Researcher: Which two chains are we discussing?

Modeller: The target is a DUF2283 domain-containing protein from Archaea, possibly one domain of a longer protein, and the binder is a nanobody.

Target: MEGAMRIYYDEEGDYLTIFIGDSKPNYGEEIAEDITLFKDEETNEIIGIGILNFRERAKSLKDIELNLPFKVNFSALSV

Starting nanobody: QVQLVESGGGSVQAGGSLRLSCAASGSVSSLYAAGWFRQAPGKEREGVAALNTRIGIPYYANSVKGRFTVSLDNAKNTVYLQMNSLKPEDTALYYCAAPAKAISRMLQPDKYDYWGQGTQVTVSA

Computed backbone of the complex, before any changes:
């Protein structure tokens, strides 16, 4: 899986999304409370993750642990 | 408050197609999701498809994946369920629903707060 990491936070819904690569047709598969994998409709490959109640999770003094199914390329980060 | 009105139900032969519509009105600018549910006589209401309307991500029950497609027309505040390759077991009263807040478990009926009155879909062999 290649491409830019796109992070979007819906503040009103408290929903964080992380996608890798270009936008493509995909569907959600809920794997745990508030955690959704986004999968390519054709290949079923994981192309992103969604986290509901992200701010509530961050308010606990616990780490937010994401077992991402892909590697992050920080050299591609643009600020 | 959100008002939901389903339409597009009817009778069709197996293998046919129908498109259901769910027109939303009221406070729709805060809509987080829309779900399609169905209930056949003697059975519990079950989730069919849902859409996170803010990010455009659909969810499907295994029994309909690949045959049904959920979508949103923002200009009309209308959620659609395109049903292809219909089977007799798809016969049911179909409901549109929306939650009052962002939810997980998009196909669970108890997560939804606003409900339409339903539209009948009948699929004959």
């Amino acid at each position: 899986m290649e491409g830019a990491m796109r992070i979007y936070y819906d503040e009103e819904g408290d929903y964080l999304t992380i996608f890798i690569g270009d936008s493509k047709p995909n569907y959600g598969e809920e794997i745990a409370e508030d955690i959704t994998l986004f999968k390519d409709e054709e290949t079923n490959e994981i192309i992103g993750i969604g986290i509901l109640n992200f701010r509530e999770r961050a308010k606990s003094l616990k780490d937010i642990e994401l077992n991402l199914p892909f590697k992050v390329n920080f050299s591609a980060l643009s600020v | 408050q959100v008002q939901l009105v389903e339409s597009g139900g009817g009778s069709v032969q197996a293998g046919g197609s129908l498109r259901l519509s769910c027109a939303a009105s009221g406070s729709v600018s805060s809509l987080y999701a829309a779900g399609w549910f169905r209930q056949a006589p003697g059975k519990e209401r079950e989730g069919v498809a849902a859409l996170n309307t803010r990010i455009g991500i659909p969810y499907y029950a295994n029994s309909v994946k690949g045959r049904f497609t959920v979508s949103l027309d923002n200009a009309k505040n209308t959620v659609y369920l395109q049903m292809n390759s219909l089977k007799p077991e798809d016969t049911a009263l179909y409901y549109c629903a929306a939650p009052a807040k962002a939810i997980s478990r998009m196909l669970q009926p108890d997560k939804y707060d606003y409900w339409g009155q339903g539209t009948q879909v009948t699929v004959s062999a």

Numbering runs straight along each chain as shown. The structures and the verdicts on binding alike are computed, not measured at the bench.

Researcher: Where does the nanobody sit?

Modeller: Mostly on target strands, around Y8, D10, Y15, N26 to E30, T36 and F38, plus loop residues E12, G13, E33 and D34. So the site mixes greasy and aromatic patches with many acids. In the binder, CDR2 covers much of it: R54 pairs with the target's D10 and E12, while I55, I57, P58 and Y59 lie along the strands. CDR3 adds contacts near the target's E30, and Y32 in CDR1 reaches E12 and G13.

Researcher: Round one changes two CDR2 neighbours, I57A and P58E. True or false: with these edits, the binder is predicted to bind the target less well than the best design so far, here the start?

Modeller: True; it is predicted to bind far less well, so the start stands. I57 rested on the target's Y27 and F38. P58 touched N26 and Y27 and shared a backbone-to-backbone H-bond with G28. The model places neither new side chain reliably. Alanine offers less greasy surface and glutamate brings charge to it, which may be why, but the two effects can't be separated.

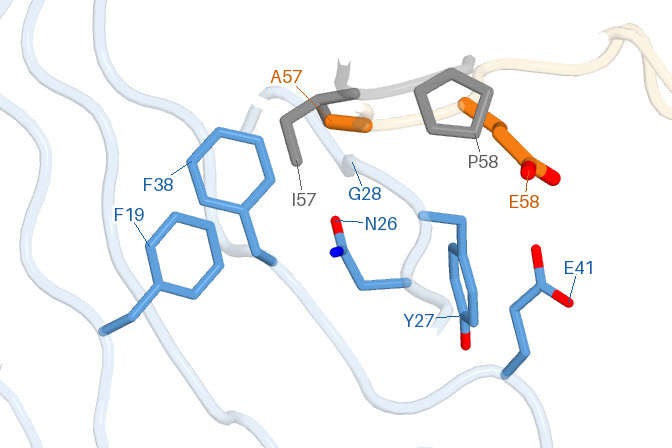
I57A and P58E near the target's Y27, G28 and F38, with the old side chains gray, the new ones orange and the target blue. Here and below, any dashes link polar atoms that lie close in one sampled model; the description keeps to bonds found in a majority of the models.

Researcher: Now R54F in CDR2 with S104G in CDR3. Would you predict a stronger or weaker binder?

Modeller: Weaker, by prediction, and neither edit is kept. R54 had salt bridges to the target's D10 and E12; F54 touches D10 and G13 but has no charge to offer the acids, a likely cost. S104 made an H-bond to the target's D34, while G104 only grazes E30, D34 and L52. Either loss could contribute.

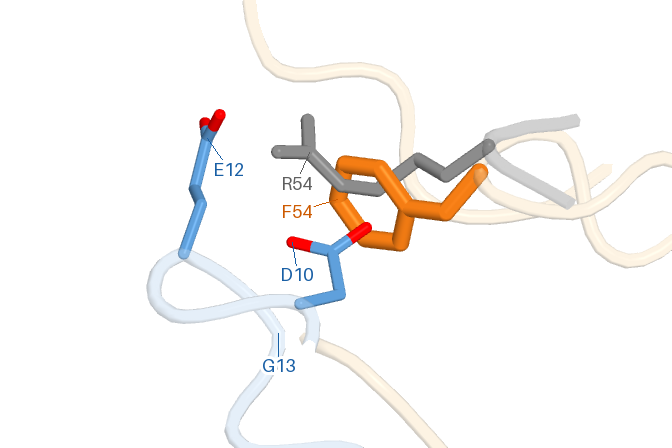
R54F beside the target's D10, E12 and G13.

Researcher: Next, Y32H in CDR1 and Y59E in CDR2. Is this variant predicted to be better, worse, or the same as the best design so far?

Modeller: Much worse, by prediction, so the start still leads. Y32 sat on the target's E12 and G13, and Y59 on G28, E30 and T36. Neither replacement settles into a dependable position. One plausible reason is that E59 puts a negative charge close to the target's own E30, though this round can't clear Y32H.

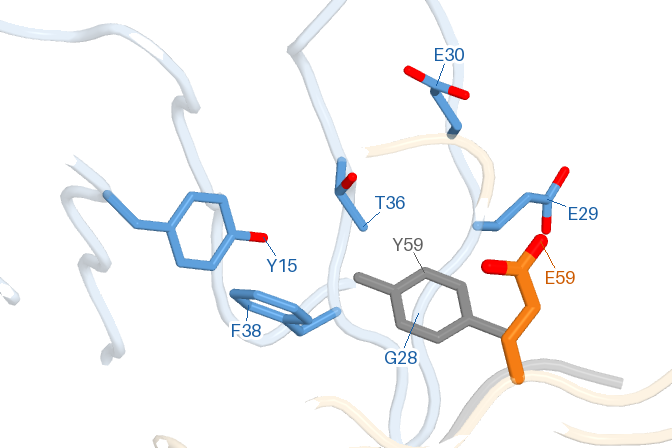
Y59E near the target's G28, E30 and T36.

Researcher: Two CDR3 edits, S104E and M106Y. If this variant were made, is it predicted to lose grip on the target?

Modeller: Yes, its grip is predicted to loosen greatly, and the start is retained. S104 had its H-bond to the target's D34, and M106 used its backbone to H-bond E30. Both new residues are modelled without a trustworthy placement. E104 would bring a negative charge towards acids, which may repel, but M106Y could share the blame.

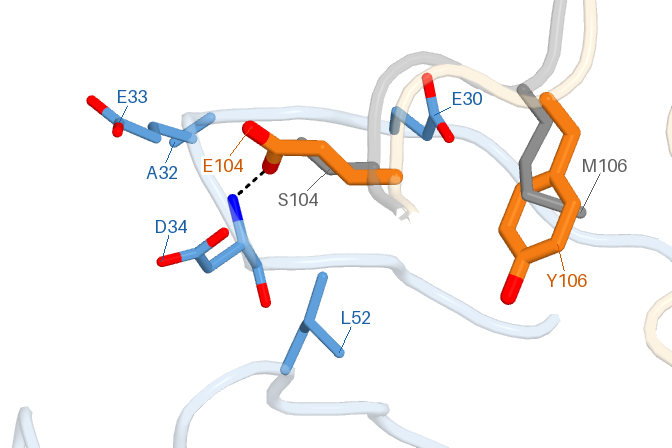
S104E and M106Y near the target's E30, E33 and D34.

Researcher: Y32H returns, this time with D110S in CDR3. Classify the variant as predicted affinity-enhancing, affinity-reducing, or neutral.

Modeller: Affinity-enhancing, by prediction. Both edits carry forward, giving a new best design so far. H32 still rests on the target's E12 but drops G13, and position 110 has no steady target contact before or after. The contacts therefore don't explain the gain. Removing the negative charge of D110 may suit an acidic target, but that is only an inference.

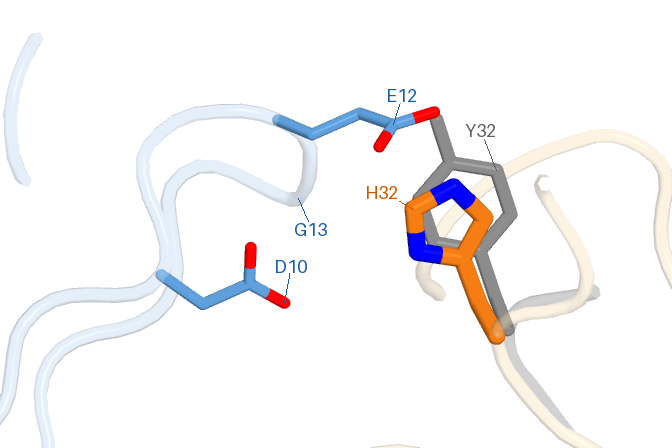
Y32H beside the target's D10, E12 and G13.

Researcher: On that design, R54G and P58A, both in CDR2. True or false: the binder is predicted to bind less well than the best design so far?

Modeller: True; it is predicted to bind less well, and both edits are dropped. G54 merely brushes the target's D10, where R54 had salt bridges to D10 and E12. A58 keeps the backbone H-bond with G28 but loses contact with N26 and Y27. Y59 gains H-bonds to the target's Y15 and T36, which apparently don't make up for the lost charge and greasy contact.

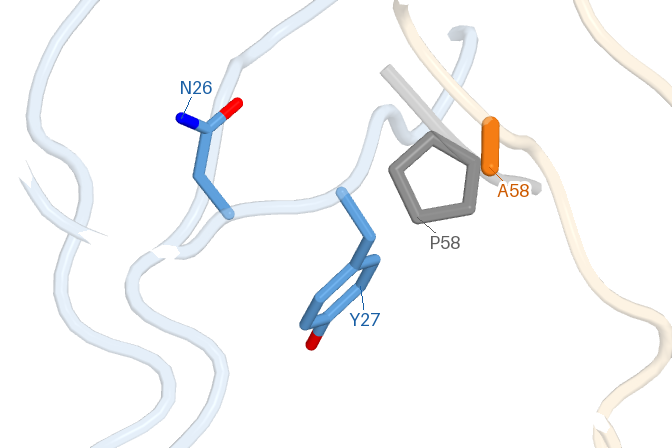
P58A beside the target's N26 and Y27.

Researcher: S30N in CDR1 with Y59A in CDR2. Is the predicted result a stronger or weaker binder?

Modeller: Much weaker, by prediction; the best design so far is unchanged. S30 only skimmed the target's E12, whereas Y59 covered G28, E30 and T36. Neither new residue has a reliable modelled position. Losing the broad aromatic ring at 59 is the likelier cause, though the edits were not tested apart.

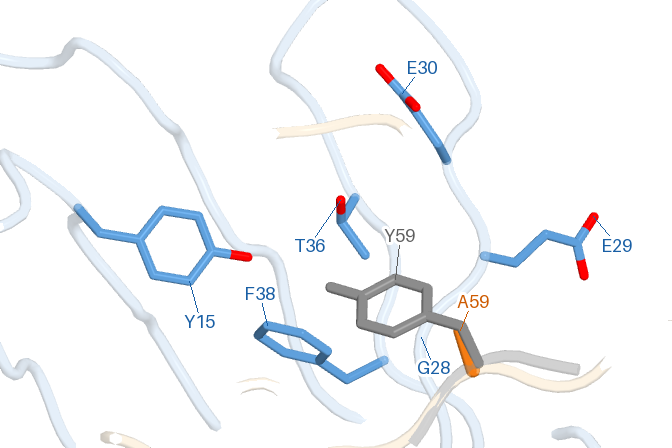
Y59A near the target's G28, E30 and T36.

Researcher: I55T in CDR2 and I103Q in CDR3. Is that predicted to be better, worse, or the same?

Modeller: Worse, by prediction, so neither edit stays. I55 lay against the target's Y8 and Y15; T55, smaller and more polar, keeps only Y8. Position 103 grazes L52 either way. Elsewhere, S104 trades its H-bond to D34's side chain for ones to E30 and to D34's backbone, and touches L52. R54 loses its contact with E12, and R105 its backbone H-bond to E30. The weaker greasy contact at 55 may matter, but the shifts are spread out.

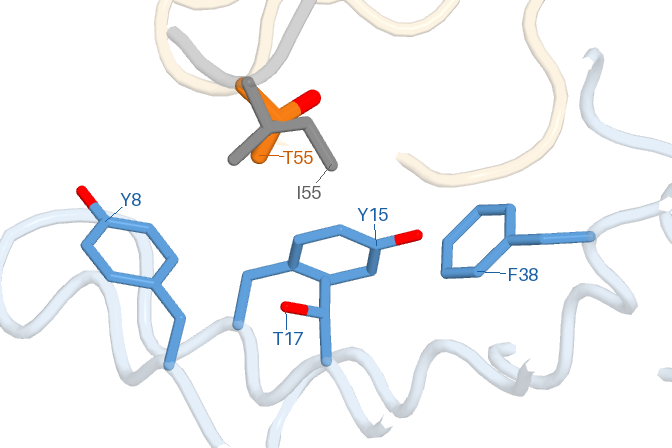
I55T near the target's Y8, Y15 and T17.

Researcher: Y59W in CDR2 and R105F in CDR3. Is the variant predicted to lose grip on the target?

Modeller: No, its grip is predicted to tighten. Both edits are kept, making this the best design so far. W59 holds Y59's contacts with the target's G28, E30 and T36, and adds F38 and an H-bond to E30. F105 keeps the backbone H-bond to E30 and now rests on E30, A32 and E33. I57 gains N26, while I55 loses Y15 and P58 loses N26. Larger aromatic surfaces probably help, but the credit is shared.

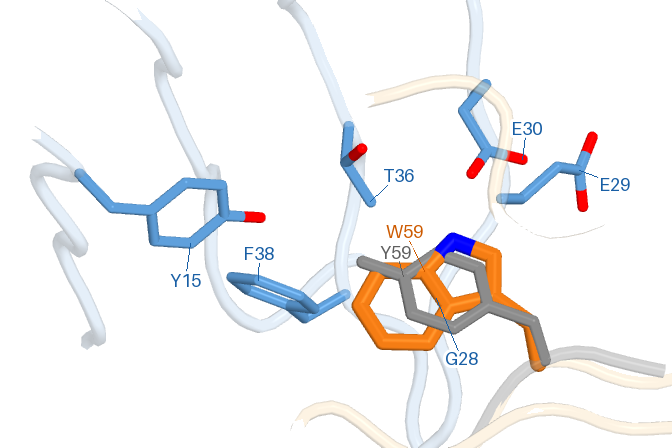
Y59W near the target's G28, E30, T36 and F38.

Researcher: I57M and W59I, both in CDR2. Predicted affinity-enhancing, affinity-reducing, or neutral?

Modeller: Affinity-reducing, by prediction; the best design so far holds. I57 touched the target's F19, N26, Y27 and F38; M57 keeps Y27 and F38 and swaps the others for G28 and T36. I59 loses W59's contacts with T36 and F38 and its H-bond to E30. New contacts from R54 to D10, I55 to T17 and P58 to N26 don't rescue it. The smaller, non-aromatic side chain at 59 is a reasonable suspect.

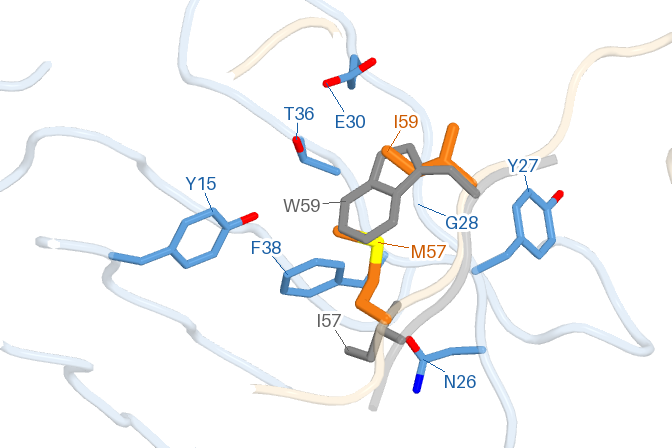
I57M and W59I near the target's Y27, E30, T36 and F38.

Researcher: R54K keeps the positive charge in CDR2, and M106L sits in CDR3. True or false: the binder is predicted to bind less well than the best design so far?

Modeller: True; it is predicted to bind far less well, and both edits are discarded. K54 touches the target's D10 and keeps the salt bridge to E12, but not the one to D10. L106 retains the backbone H-bond to E30, and I55 gains T17. One lost salt bridge seems a thin explanation for so large a drop.

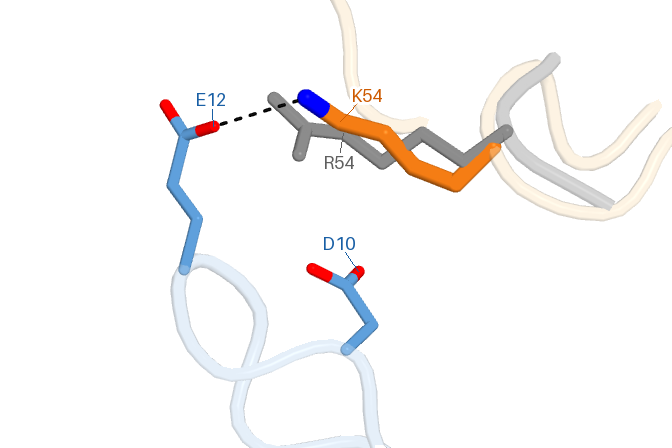
R54K beside the target's D10 and E12.

Researcher: I57V in CDR2 and S104R in CDR3. Predicted stronger or weaker?

Modeller: Much weaker, by prediction, so nothing changes in the best design so far. I57 had its contacts with the target's F19, N26, Y27 and F38, and S104 its H-bond to D34. Neither new side chain is placed with confidence. Valine is only slightly smaller and arginine's charge should suit nearby acids, so the contacts leave this result unexplained.

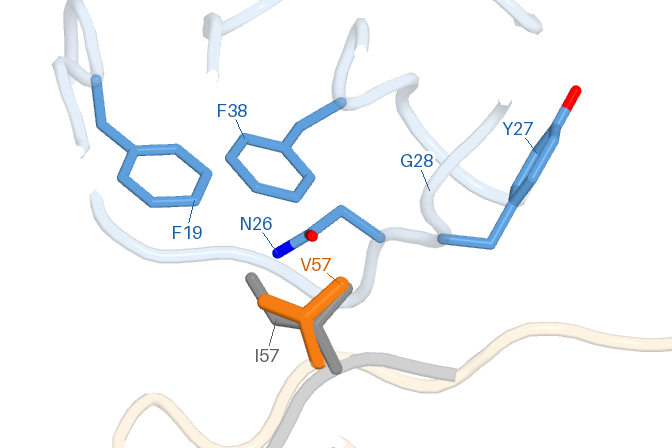
I57V near the target's F19, N26, Y27 and F38.

Researcher: N52Y and R54Q in CDR2. Is this predicted to be better, worse, or the same?

Modeller: Much worse, by prediction; both edits are left out. N52 just grazed the target's Y15, while Y52 touches Y15 and D10 and H-bonds D10. Q54 touches D10 but loses the salt bridges to D10 and E12. I55 gains T17 and P58 gains N26, as I57 gives up N26. Neutral glutamine probably can't replace arginine's charge, even with the added contacts.

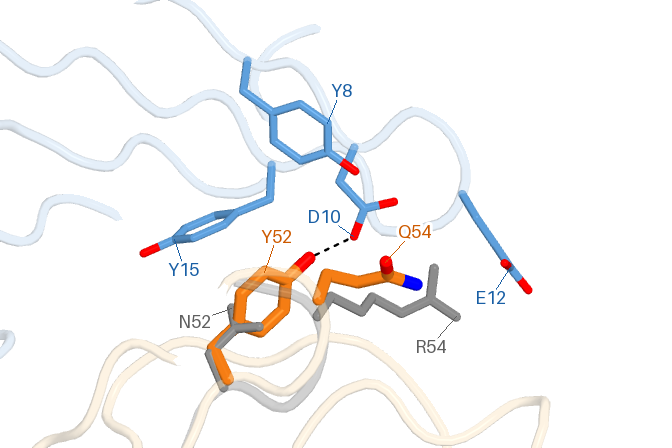
N52Y and R54Q near the target's D10, E12 and Y15.

Researcher: R54Y and I55F, adjacent in CDR2. Is the variant predicted to lose grip?

Modeller: Yes, its grip is predicted to loosen greatly, and the earlier residues stay. R54 bridged to the target's D10 and E12, and I55 rested on Y8. The model gives no dependable pose for either aromatic replacement. Loss of the positive charge is a likely factor, with I55F's share unknown.

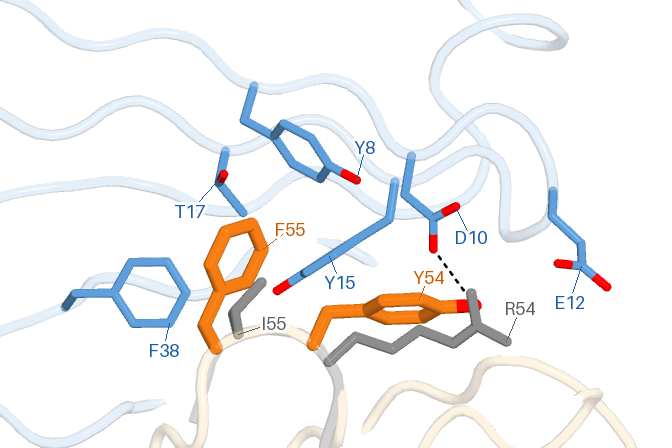
R54Y and I55F near the target's Y8, D10 and E12.

Researcher: I57T in CDR2 and F105L in CDR3. Predicted affinity-enhancing, affinity-reducing, or neutral?

Modeller: Affinity-reducing, by prediction, so neither is adopted. T57 gains an H-bond to the target's N26 and keeps Y27 and F38, but loses F19. L105 keeps the backbone H-bond and contact with E30 but leaves A32 and E33. I55 picks up T17. Less greasy surface at both positions may explain the drop.

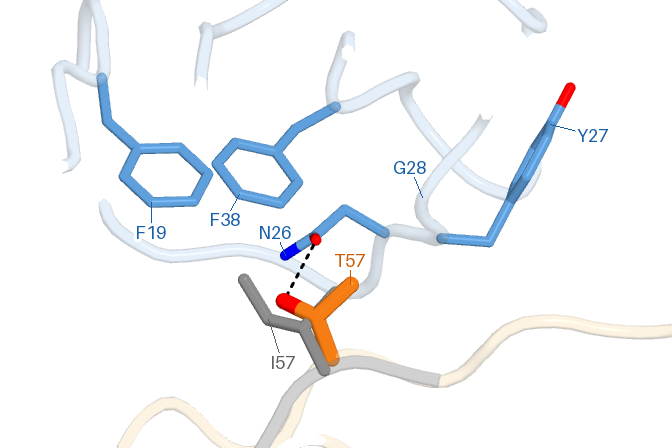
I57T near the target's F19, N26, Y27 and F38.

Researcher: G56D in CDR2 and K111R in CDR3. True or false: the binder is predicted to bind less well than the best design so far?

Modeller: False; it is predicted to bind better, and both edits join the best design so far. Position 56 has no steady target contact before or after. K111 had none either, but R111 forms a salt bridge with the target's E33. R54 also gains contact with D10, while S104 loses its H-bond to D34. The new charge pairing is a plausible source of the gain, though G56D can't be ruled out.

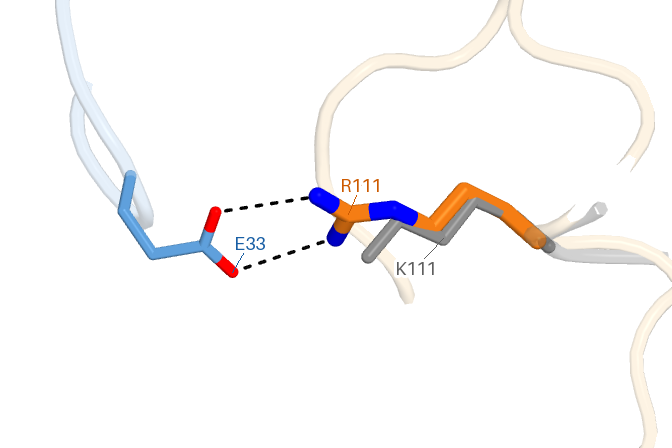
K111R beside the target's E33.

Researcher: N52R and P58S in CDR2. Predicted stronger or weaker?

Modeller: Much weaker, by prediction; the best design so far is kept. R52 rests on the target's Y15, which N52 only grazed. S58 keeps the backbone H-bond with G28 but loses P58's contact with Y27. I55 gains Y15, yet I57 leaves N26 and Y27, and W59 leaves F38. Polar serine in place of greasy proline may contribute, but N52R came with it.

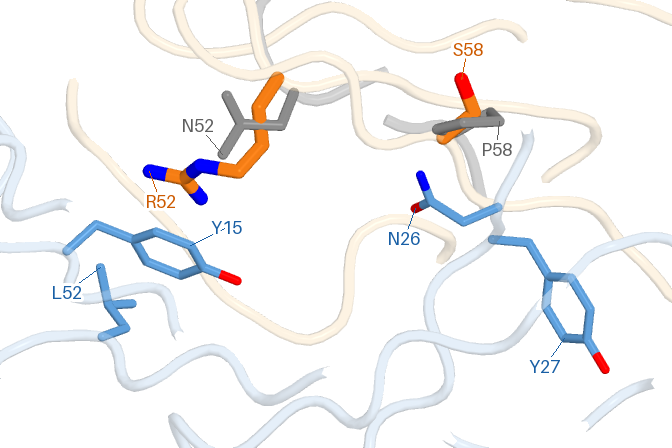
N52R and P58S near the target's Y15, N26 and Y27.

Researcher: A102F and F105E in CDR3. Is this predicted to be better, worse, or the same?

Modeller: Much worse, by prediction, so both are set aside. F102 keeps the target's G13 and adds Y15 and L52. E105 only skims E30, losing the backbone H-bond and the contacts with A32 and E33. R111 loses its salt bridge to E33, though S104 regains an H-bond to D34. A negative charge facing E30 and E33 is a likely problem.

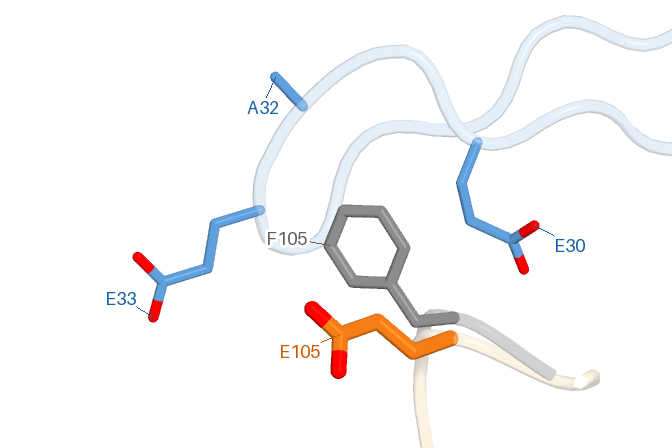
F105E near the target's E30, A32 and E33.

Researcher: I57P in CDR2 and S104T in CDR3. Is the variant predicted to lose grip?

Modeller: Yes, its grip is predicted to loosen greatly, and neither edit is kept. I57 covered the target's F19, N26, Y27 and F38, while S104 only grazed E30, D34 and L52. Neither replacement has a reliable modelled position. Losing I57's larger contact seems the likelier cause, but that is unproven.

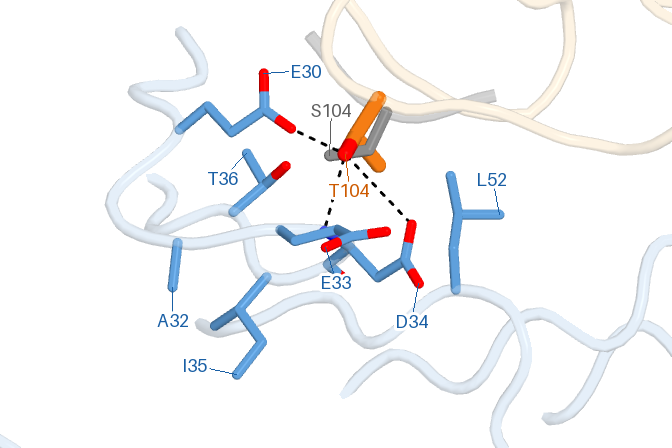
S104T near the target's E30, D34 and L52.

Researcher: So which design finishes as the overall best?

Modeller: The one carrying Y32H, D110S, Y59W, R105F, G56D and K111R. It is predicted to bind far better than the start, with a confidently modelled interface.

Final nanobody: QVQLVESGGGSVQAGGSLRLSCAASGSVSSLHAAGWFRQAPGKEREGVAALNTRIDIPWYANSVKGRFTVSLDNAKNTVYLQMNSLKPEDTALYYCAAPAKAISFMLQPSRYDYWGQGTQVTVSA

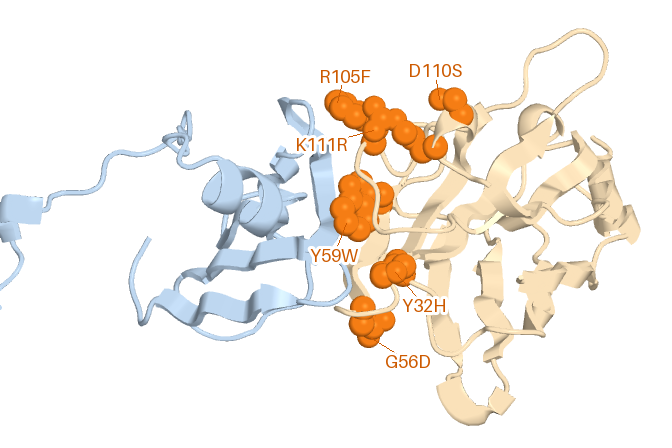
The whole final complex, with the target pale blue, the binder pale orange and the side chains that differ from the start shown as orange spheres.

Researcher: What does this target want from a binder?

Modeller: The predictions favor a positive charge at 54, specifically arginine, facing the target's D10 and E12: F, G, K, Q and Y all appear in weaker variants. They favor isoleucine at 57 against F19, N26, Y27 and F38, since A, M, V, T and P all fare worse. Isoleucine at 55 and proline at 58 also look worth keeping. A58 and S58 both retain the backbone H-bond to G28, so that bond alone doesn't seem to be enough.

Researcher: And the edges of the site?

Modeller: A broad aromatic suits 59, with tryptophan favored over tyrosine, and phenylalanine suits 105, near E30, A32 and E33. Arginine at 111 can pair with E33. Serine at 104 and methionine at 106 are best left alone, as every swap tried there sits in a weaker variant. Histidine at 32 appears in both a better and a far worse variant, so it is tolerated at least in the right company.

Researcher: What should be avoided?

Modeller: Acids at the contact positions: P58E, Y59E, S104E and F105E all fall in far weaker variants. D56 is no exception, as it has no steady target contact. Extra contacts aren't a goal in themselves either, since Y52, R52 and F102 all gained some in variants predicted to be far weaker. Every edit was tried alongside another, so these are leanings for single positions, not proofs.